User: A loop methionine sits amid the site my antibody Fv is meant to bind, on a PrcB C-terminal domain-containing protein from Polaribacter.

Target: MKTIIIFIFSIALLGCPKNVEGSFTNISKGNLFGNGSEGFIKENIVISSKSEWLLFLTKVDATNKVSKKFKKSINFSKETIVVAVDKVRNTGGFSIEIIEVLIEKNRLLIKVKSTAPKTFDMVTMAVMQPYHIIKIKNTNKKIKFLEQ

Starting Fv: VH: EVQLQESGPSLVKPSQTLSLTCSVTGDSITSDLWSWIRKFPGNKLEYMGYINDGGGTRYHPSLKSRISITRDTSKNQYYLQLNSVTTEDTATYYCASQRNLVWGAGTTVTVSS VL: DIVLTQSPATLSVTPGDSVSLSCRASQSIEMFLHWYQQKSHESPRLLIKYASQSVSGIPSRFSGSGSGTDFTLSINSVETEDFGMYFCQQAQQFPLTFGGGTKLEIK

This is the structural model for those sequences.
């Protein structure tokens, strides 16, 4: 159960509009092990229907069977799944994370951060592909991804 | 299809330097971690070290004082140099791709006077 | 260094038998274990990666299981072409290490 962290920042300002931080629920964050046999590239995926979700689950489980950990109830009439997939990495120690959802006037901005290991001294010598899966409330706004 | 082929001398005298070449086809030397592994008489295997996609190296602690792994990206080759060999360095030497888990055919090196 | 202990050292079977080969690690290596086959005068051939993942071109009679410290390679209905050496390799921690091997031979 994740606590929503609300960052309250009081700023005296010139009347510029402020973005509103949206909430999201973590579904799963982890790695696919192997040389990318599931067929994902570095990509961000929006899943807005049960049929898209079932197709994604079949693909993600082709070799790693990771979806057992996902098994949260998803109501696609109210909820949307967002996935960030990193490129295939030659070692452990990398991660990818959806760190922020911002509600703007005309779009929903989703910030994605990729992290490399500080040093390679203590990383696992395994090929892996990092991912992060969240759910958000449905939106009529255009979804835009920002890579950091 | 990634393919690796070792080449070098089959006989080296004690105290000399063993030098081996791995020729890589089907992939760029800069896209993987490239390993040297040896198999002793009696079928024991030792992971000697690697060179990564950026040219950085890491070596087995027992070999660190006498091993060097280098590469030539223009030839798509990487190399093993093992200094001050003894008869205990007699082995079959393999190059290998860490990403693809593919090995070369191996080259047998005998260290003998 | 992480020690991998393979058992049995030799396994004598008749074609058609089903067998299991064991690899045990001295500490947890999660699922970061690979299985190889090596026949005389050949390069090692990858059979199973990451404990249980299939490899393209490898017969489905080969399967892997386990995680943590205890790992198994299973061969359903051994064929004459399967005789040879089998070894495991861990990829959790540098230096990478190998098991001592299991020889699969015809009875």
């Amino acid at each position: 159960m994740k606590t929503i962290i609300i960052f309250i920042f009081s700023i005296a300002l010139l009347g510029c509009p402020k973005n509103v931080e949206g909430s999201f629920t973590n579904i799963s964050k982890g790695n696919l092990f192997g040389n990318g046999s599931e067929g994902f590239i570095k990509e961000n995926i929006v899943i807005s229907s049960k049929s898209e979700w079932l197709l994604f689950l079949t693909k993600v489980d082709a070799t790693n069977k990771v979806s057992k950990k996902f098994k949260k109830s998803i109501n696609f009439s109210k909820e949307t799944i967002v996935v960030a997939v990193d490129k295939v990495r030659n070692t452990g120690g990398f991660s990818i994370e959806i760190i922020e959802v911002l509600i703007e006037k005309n779009r929903l901005l989703i910030k994605v951060k990729s992290t490399a290991p500080k040093t390679f001294d203590m990383v696992t010598m395994a090929v892996m592909q990092p991912y992060h899966i969240i759910k958000i409330k449905n939106t009529n706004k255009k979804i835009k991804f920002l890579e950091q | 299809e990634v393919q690796l082929q070792e080449s070098g001398p089959s006989l080296v005298k004690p105290s000399q330097t063993l030098s081996l070449t791995c020729s890589v086809t089907g992939d760029s030397i800069t896209s993987d971690l490239w390993s040297w592994i040896r198999k002793f008489p009696g079928n024991k295997l030792e992971y000697m070290g690697y060179i990564n996609d950026g040219g950085g190296t890491r070596y087995h602690p027992s070999l660190k004082s006498r091993i060097s792994i280098t590469r030539d990206t223009s030839k798509n080759q990487y190399y093993l140099q093992l200094n001050s060999v003894t008869t205990e360095d007699t082995a079959t030497y393999y190059c290998a791709s860490q990403r693809n888990l593919v090995w070369g055919a191996g080259t047998t090196v005998t260290v003998s006077s | 260094d992480i020690v991998l202990t393979q058992s049995p050292a030799t396994l004598s079977v008749t074609p058609g038998d089903s067998v299991s080969l064991s690899c045990r690690a001295s500490q947890s290596i999660e699922m970061f274990l690979h299985w190889y086959q090596q026949k005389s005068h050949e390069s090692p051939r990858l059979l199973i990666k990451y404990a249980s993942q299939s490899v393209s071109g490898i017969p489905s009679r080969f399967s892997g299981s386990g995680s943590g410290t205890d790992f198994t390679l299973s061969i359903n209905s051994v064929e004459t072409e399967d005789f040879g050496m089998y070894f495991c390799q861990q990829a959790q921690q540098f230096p990478l290490t190998f098991g001592g091997g299991t020889k699969l031979e015809i009875k």

What does the interface look like?

Reply: All structures and binding effects here are computed, and none is measured. The methionine, M125, meets heavy Y50 and light L96, while F33 lies against light-chain aromatics and N90 against heavy L33. Binder residues carry the label heavy or light, unlabelled ones are the target's, and numbering is sequential along each chain.

User: Heavy D32, in CDR-H1, grazes N90. What is the expected affinity change for heavy D32Y?

Reply: A decrease. The mutant has no reliably modelled pose, so contacts cannot explain it, though the ring may be too bulky here.

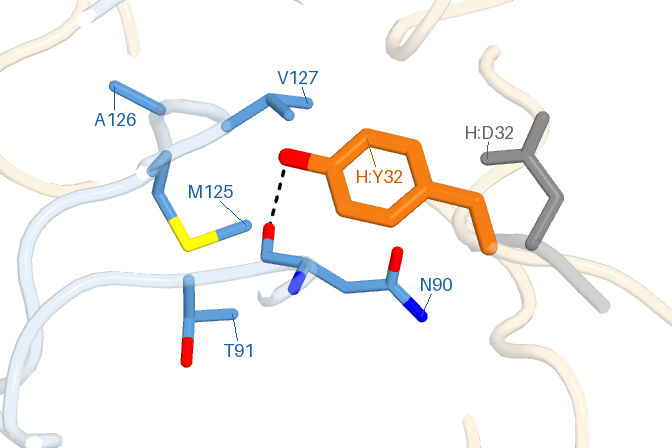
Heavy D32Y near N90 and M125, with the old side chain gray, the new one orange and target residues blue. Dashes in these pictures mark polar contacts in a single prediction; the description keeps to bonds found in a majority of the models.

User: Heavy Y50 in CDR-H2 rests on M125, and light F32 in CDR-L1 on F33, T124, A126 and M128. Does heavy Y50D/light F32R leave binding intact?

Reply: No, it impairs predicted binding, and no convincing pose emerges. Charges probably suit these largely nonpolar contacts poorly, but neither mutation can be blamed alone.

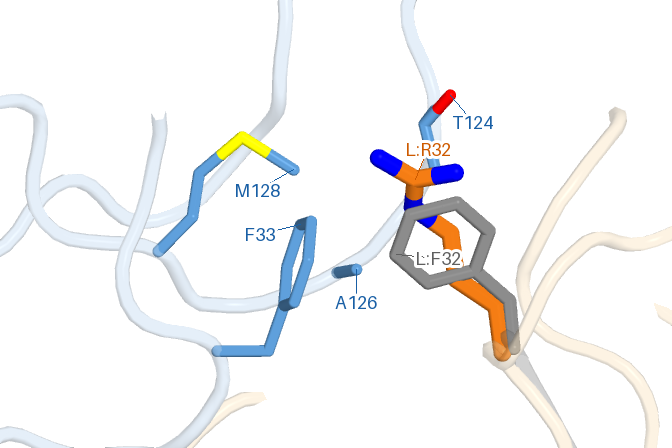
Light F32R, laid onto the earlier pose, beside F33, T124, A126 and M128.

User: Heavy N52, in CDR-H2, has no lasting target contact. How does heavy N52W compare with the starting design in affinity?

Reply: It is predicted to outperform it, and becomes the current lead. The tryptophan reaches F120, likely burying aromatic surface that the short asparagine leaves exposed.

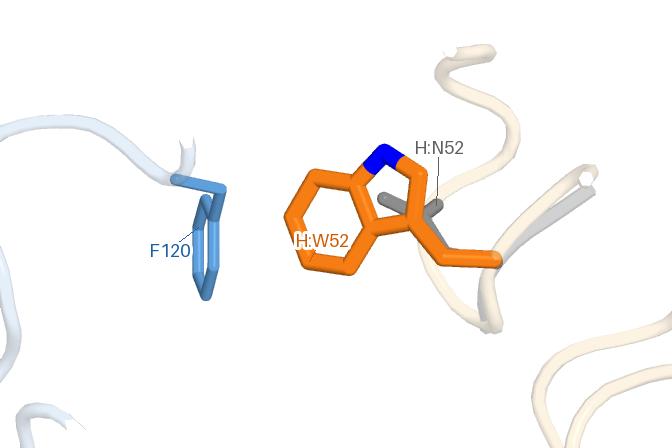
Heavy N52W beside F120.

User: Heavy Q98, in CDR-H3, hydrogen-bonds to the M125 backbone. Does heavy Q98H give the target a stronger partner?

Reply: Yes, a stronger one by prediction, so it joins heavy N52W in the current lead. Histidine bonds to the backbones of N90 and M125 and lies against both, suggesting that its rigid polar ring bridges the loops. Nearby, heavy R99 gains a bond to the V88 backbone and heavy N100 to N35, though light Q92 loses its bond to T124.

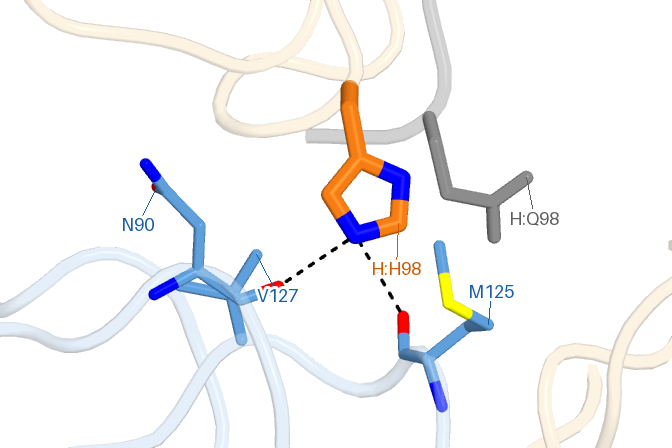
Heavy Q98H with N90, M125 and V127.

User: Heavy W52 now touches T91 and F120, and heavy H98 spans N90 and M125. What change is expected from heavy W52N/H98N?

Reply: Lower affinity. Heavy N52 makes no steady contact, and heavy N98 keeps only the M125 backbone bond. Both shorter side chains plausibly lack reach, though their effects cannot be separated.

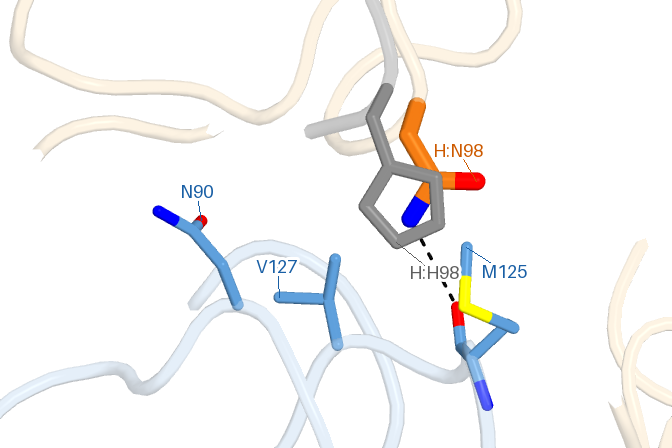
Heavy H98N with N90, M125 and V127.

User: Heavy D53, in CDR-H2, scarcely reaches N90. Does binding survive heavy D53E?

Reply: Yes, predicted binding is essentially untouched, and a tie leaves the current lead in place. Glutamate hydrogen-bonds to N90, perhaps gaining only what it pays to shed water.

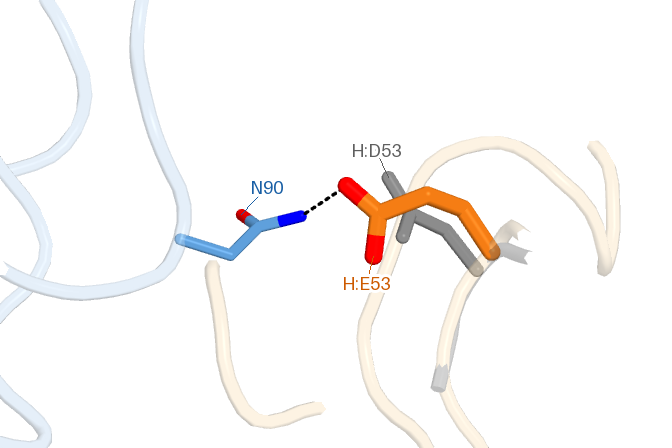
Heavy D53E beside N90.

User: Heavy S31, in CDR-H1, now only brushes N90. How does heavy S31K compare with the current lead?

Reply: It matches it closely in computed affinity. Lysine also just brushes N90, and probably stays in solvent.

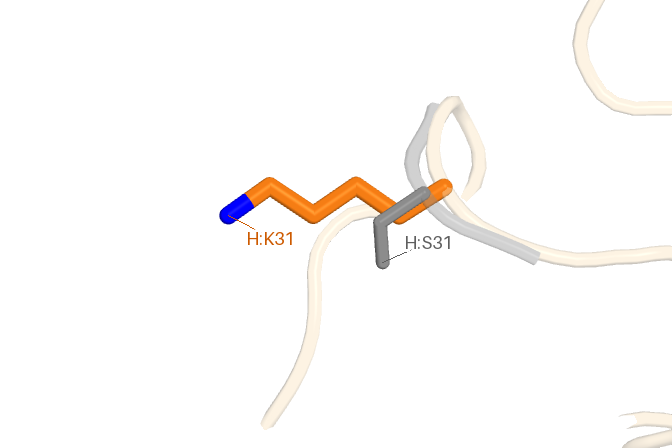
Heavy S31K, with no target residue close enough to draw.

User: With heavy S31 skimming N90 and light M31 in CDR-L1 against F33, does heavy S31M/light M31Y make a stronger partner?

Reply: No, an equivalent one in the model. Heavy M31 remains marginal, and light Y31 loses hold of F33. Light Q92 gains bonds to T124 and M125 while light Q53 loses its bond to N64, so the changes may cancel.

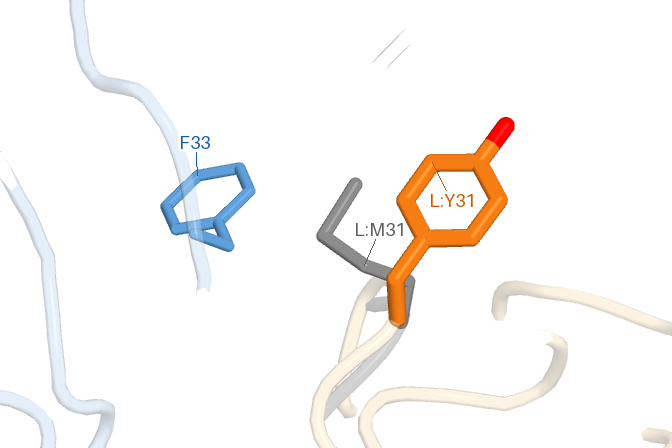
Light M31Y beside F33.

User: Heavy R58, in CDR-H2, bonds to the F120 and D121 backbones and leans on D121. What is the expected affinity change for heavy R58K?

Reply: None to speak of. Lysine loses the packing but keeps the bonds, suggesting that either long, positive donor serves.

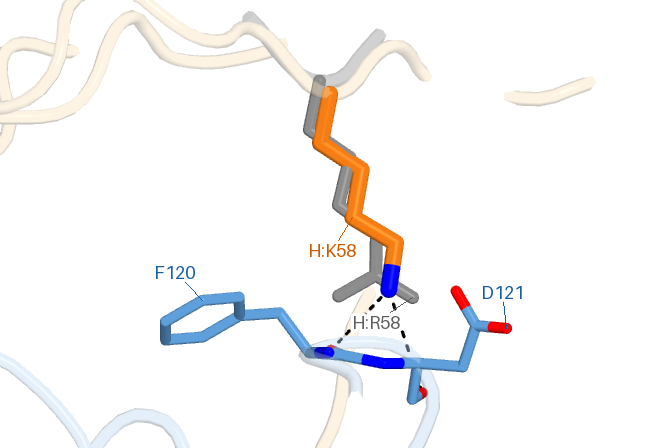
Heavy R58K with F120 and D121.

User: Heavy L33, in CDR-H1, sits against N90. Does heavy L33T leave binding intact?

Reply: No, predicted binding falls sharply. Threonine hardly reaches N90, and contacts from heavy R99 to N35 and light Q53 to N64 disappear. Leucine's longer nonpolar side chain may help seat the wider interface.

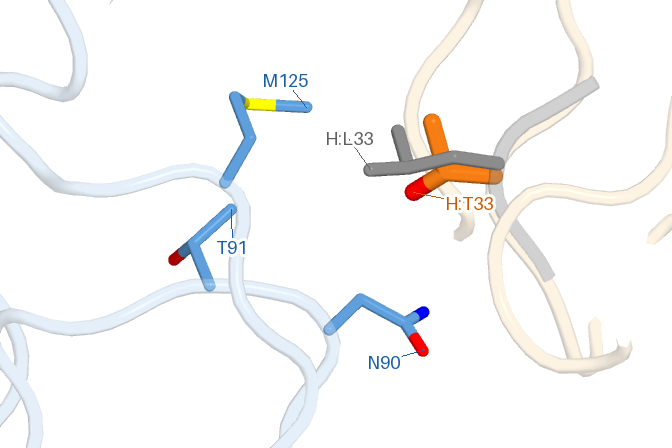
Heavy L33T with N90, T91 and M125.

User: Light Q92, in CDR-L3, lightly touches V123, T124 and M125. How does the light Q92L mutant compare with the current lead?

Reply: It falls short in predicted affinity. Leucine packs against T124 and makes a main-chain bond with M125, so the contacts do not explain the loss.

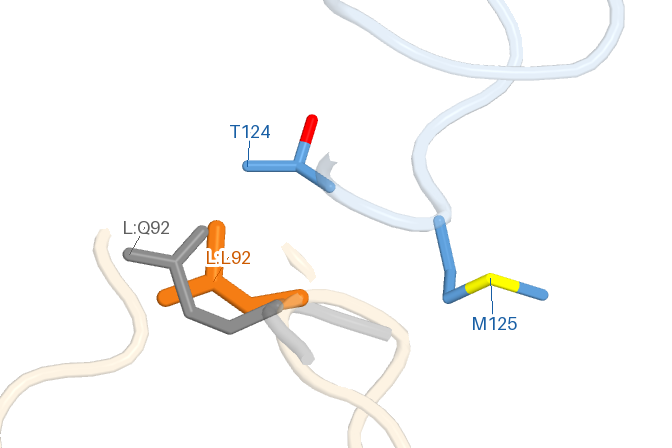
Light Q92L with T124 and M125.

User: Light Y50, in CDR-L2, covers F33, G34 and A126 and bonds to the V127 backbone. Does light Y50G give a stronger partner?

Reply: No, a far weaker one is predicted, with no dependable pose. Removing the whole side chain probably leaves a gap beside F33 and may loosen the binder's loop.

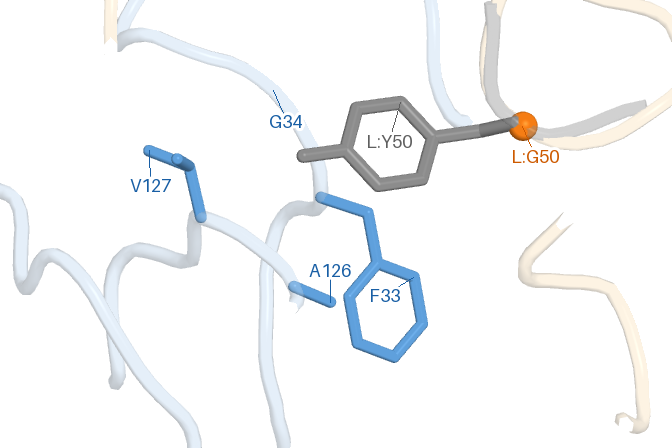
Light Y50G, laid onto the earlier pose, with F33, G34, A126 and V127.

User: Light A91, in CDR-L3, bonds backbone to backbone with M125. What should light A91L do to affinity?

Reply: Next to nothing, the model says. Leucine keeps that bond and adds packing against M125, apparently too little to matter.

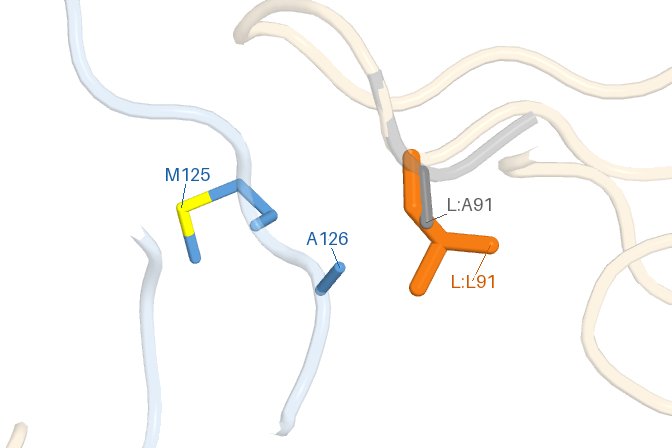
Light A91L with M125 and A126.

User: Light L96, also in CDR-L3, presses on M125. Does light L96N preserve binding?

Reply: Yes, computed binding is about the same. Asparagine largely lets go of M125, but light A91 now packs there and heavy H98 meets V127, which may compensate.

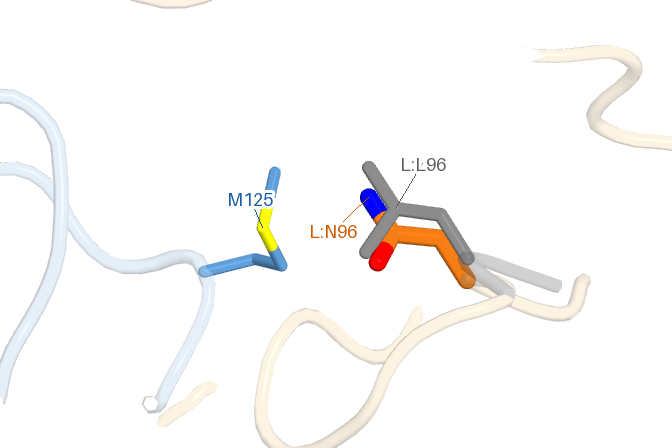
Light L96N beside M125.

User: Light Y50 still contacts F33, G34, A126 and V127, and light A91 the M125 backbone. How does light Y50I/A91Q compare with the current lead?

Reply: It outperforms it in predicted affinity, and both mutations are carried forward. Light I50 touches only F33, while light Q91 lies against M125 and A126 and makes a main-chain bond with A126. Light Q92 and light F94 also gain contacts with M125. Isoleucine may retain the cover for F33 that glycine cannot give while CDR-L3 settles closer, but neither mutation is assessed alone.

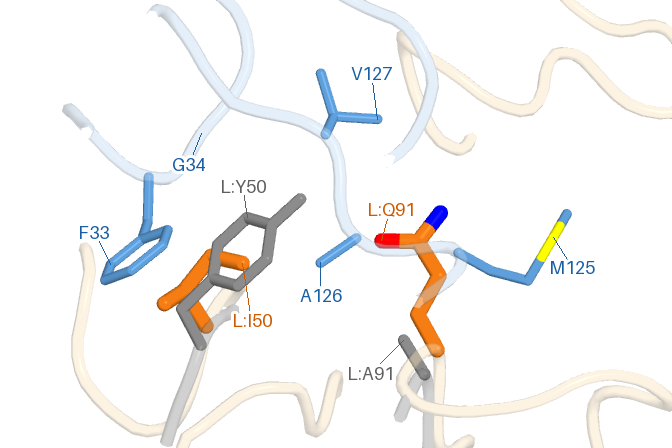
Light Y50I/A91Q with F33, G34, M125, A126 and V127.

User: Light Q92 now hydrogen-bonds to T124 and the M125 backbone. Does light Q92F make a stronger partner?

Reply: No, the prediction is an equivalent one. Phenylalanine keeps the M125 bond and trades bonding to T124 for packing, perhaps an even exchange. Leucine's poorer showing comes in a different background, so the mutants are not directly comparable.

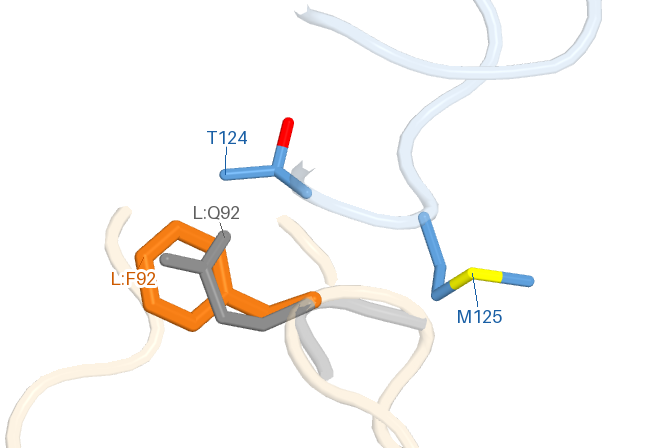
Light Q92F with T124 and M125.

User: Heavy G56, in CDR-H2, has no steady hold on the target. What affinity change is expected for heavy G56K?

Reply: None of note. Lysine only grazes F120, probably from the interface's edge, and added heavy W52 contacts with N90 and T91 bring no clear benefit.

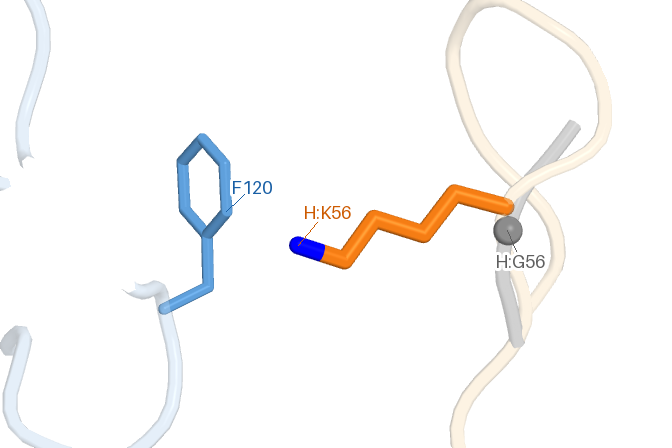
Heavy G56K beside F120.

User: Which design comes out best overall?

Reply: The one combining heavy N52W/Q98H with light Y50I/A91Q. It is predicted to bind far better than the start, with moderate confidence in its modelled interface.

Final Fv: VH: EVQLQESGPSLVKPSQTLSLTCSVTGDSITSDLWSWIRKFPGNKLEYMGYIWDGGGTRYHPSLKSRISITRDTSKNQYYLQLNSVTTEDTATYYCASHRNLVWGAGTTVTVSS VL: DIVLTQSPATLSVTPGDSVSLSCRASQSIEMFLHWYQQKSHESPRLLIKIASQSVSGIPSRFSGSGSGTDFTLSINSVETEDFGMYFCQQQQQFPLTFGGGTKLEIK

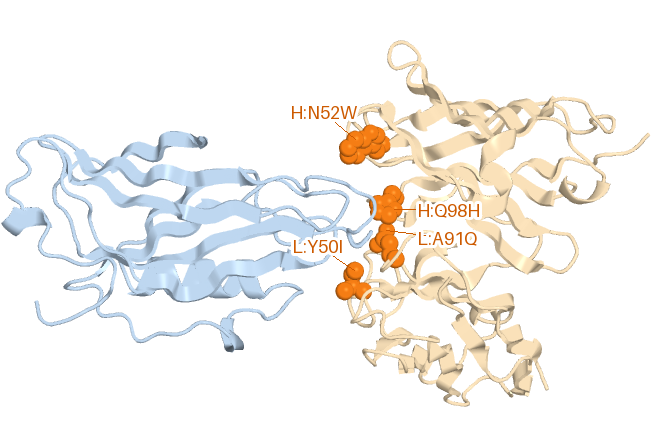
The final complex, with the target pale blue, the binder pale orange and side chains that differ from the start as orange spheres.

User: What does this target want from a binder?

Reply: The predictions favor surrounding M125 with side chains such as heavy Y50 and light F94, while CDR-L3 hydrogen-bonds to the backbone around it. They favor histidine at heavy 98 to bridge N90 and M125, a large aromatic at heavy 52 for F120, and leucine at heavy 33 against N90. F33 appears to want nonpolar cover from light F32 and light 50, where isoleucine does well when paired with glutamine at light 91.

They disfavor shrinking heavy 33 to threonine or light 50 to glycine, charging heavy 50 and light 32 together, tyrosine at heavy 32 and, in the background tried, leucine at light 92. The mutations at heavy 31, 53, 56 and 58 and light 96 make little difference, and an added contact does not by itself mean better predicted binding.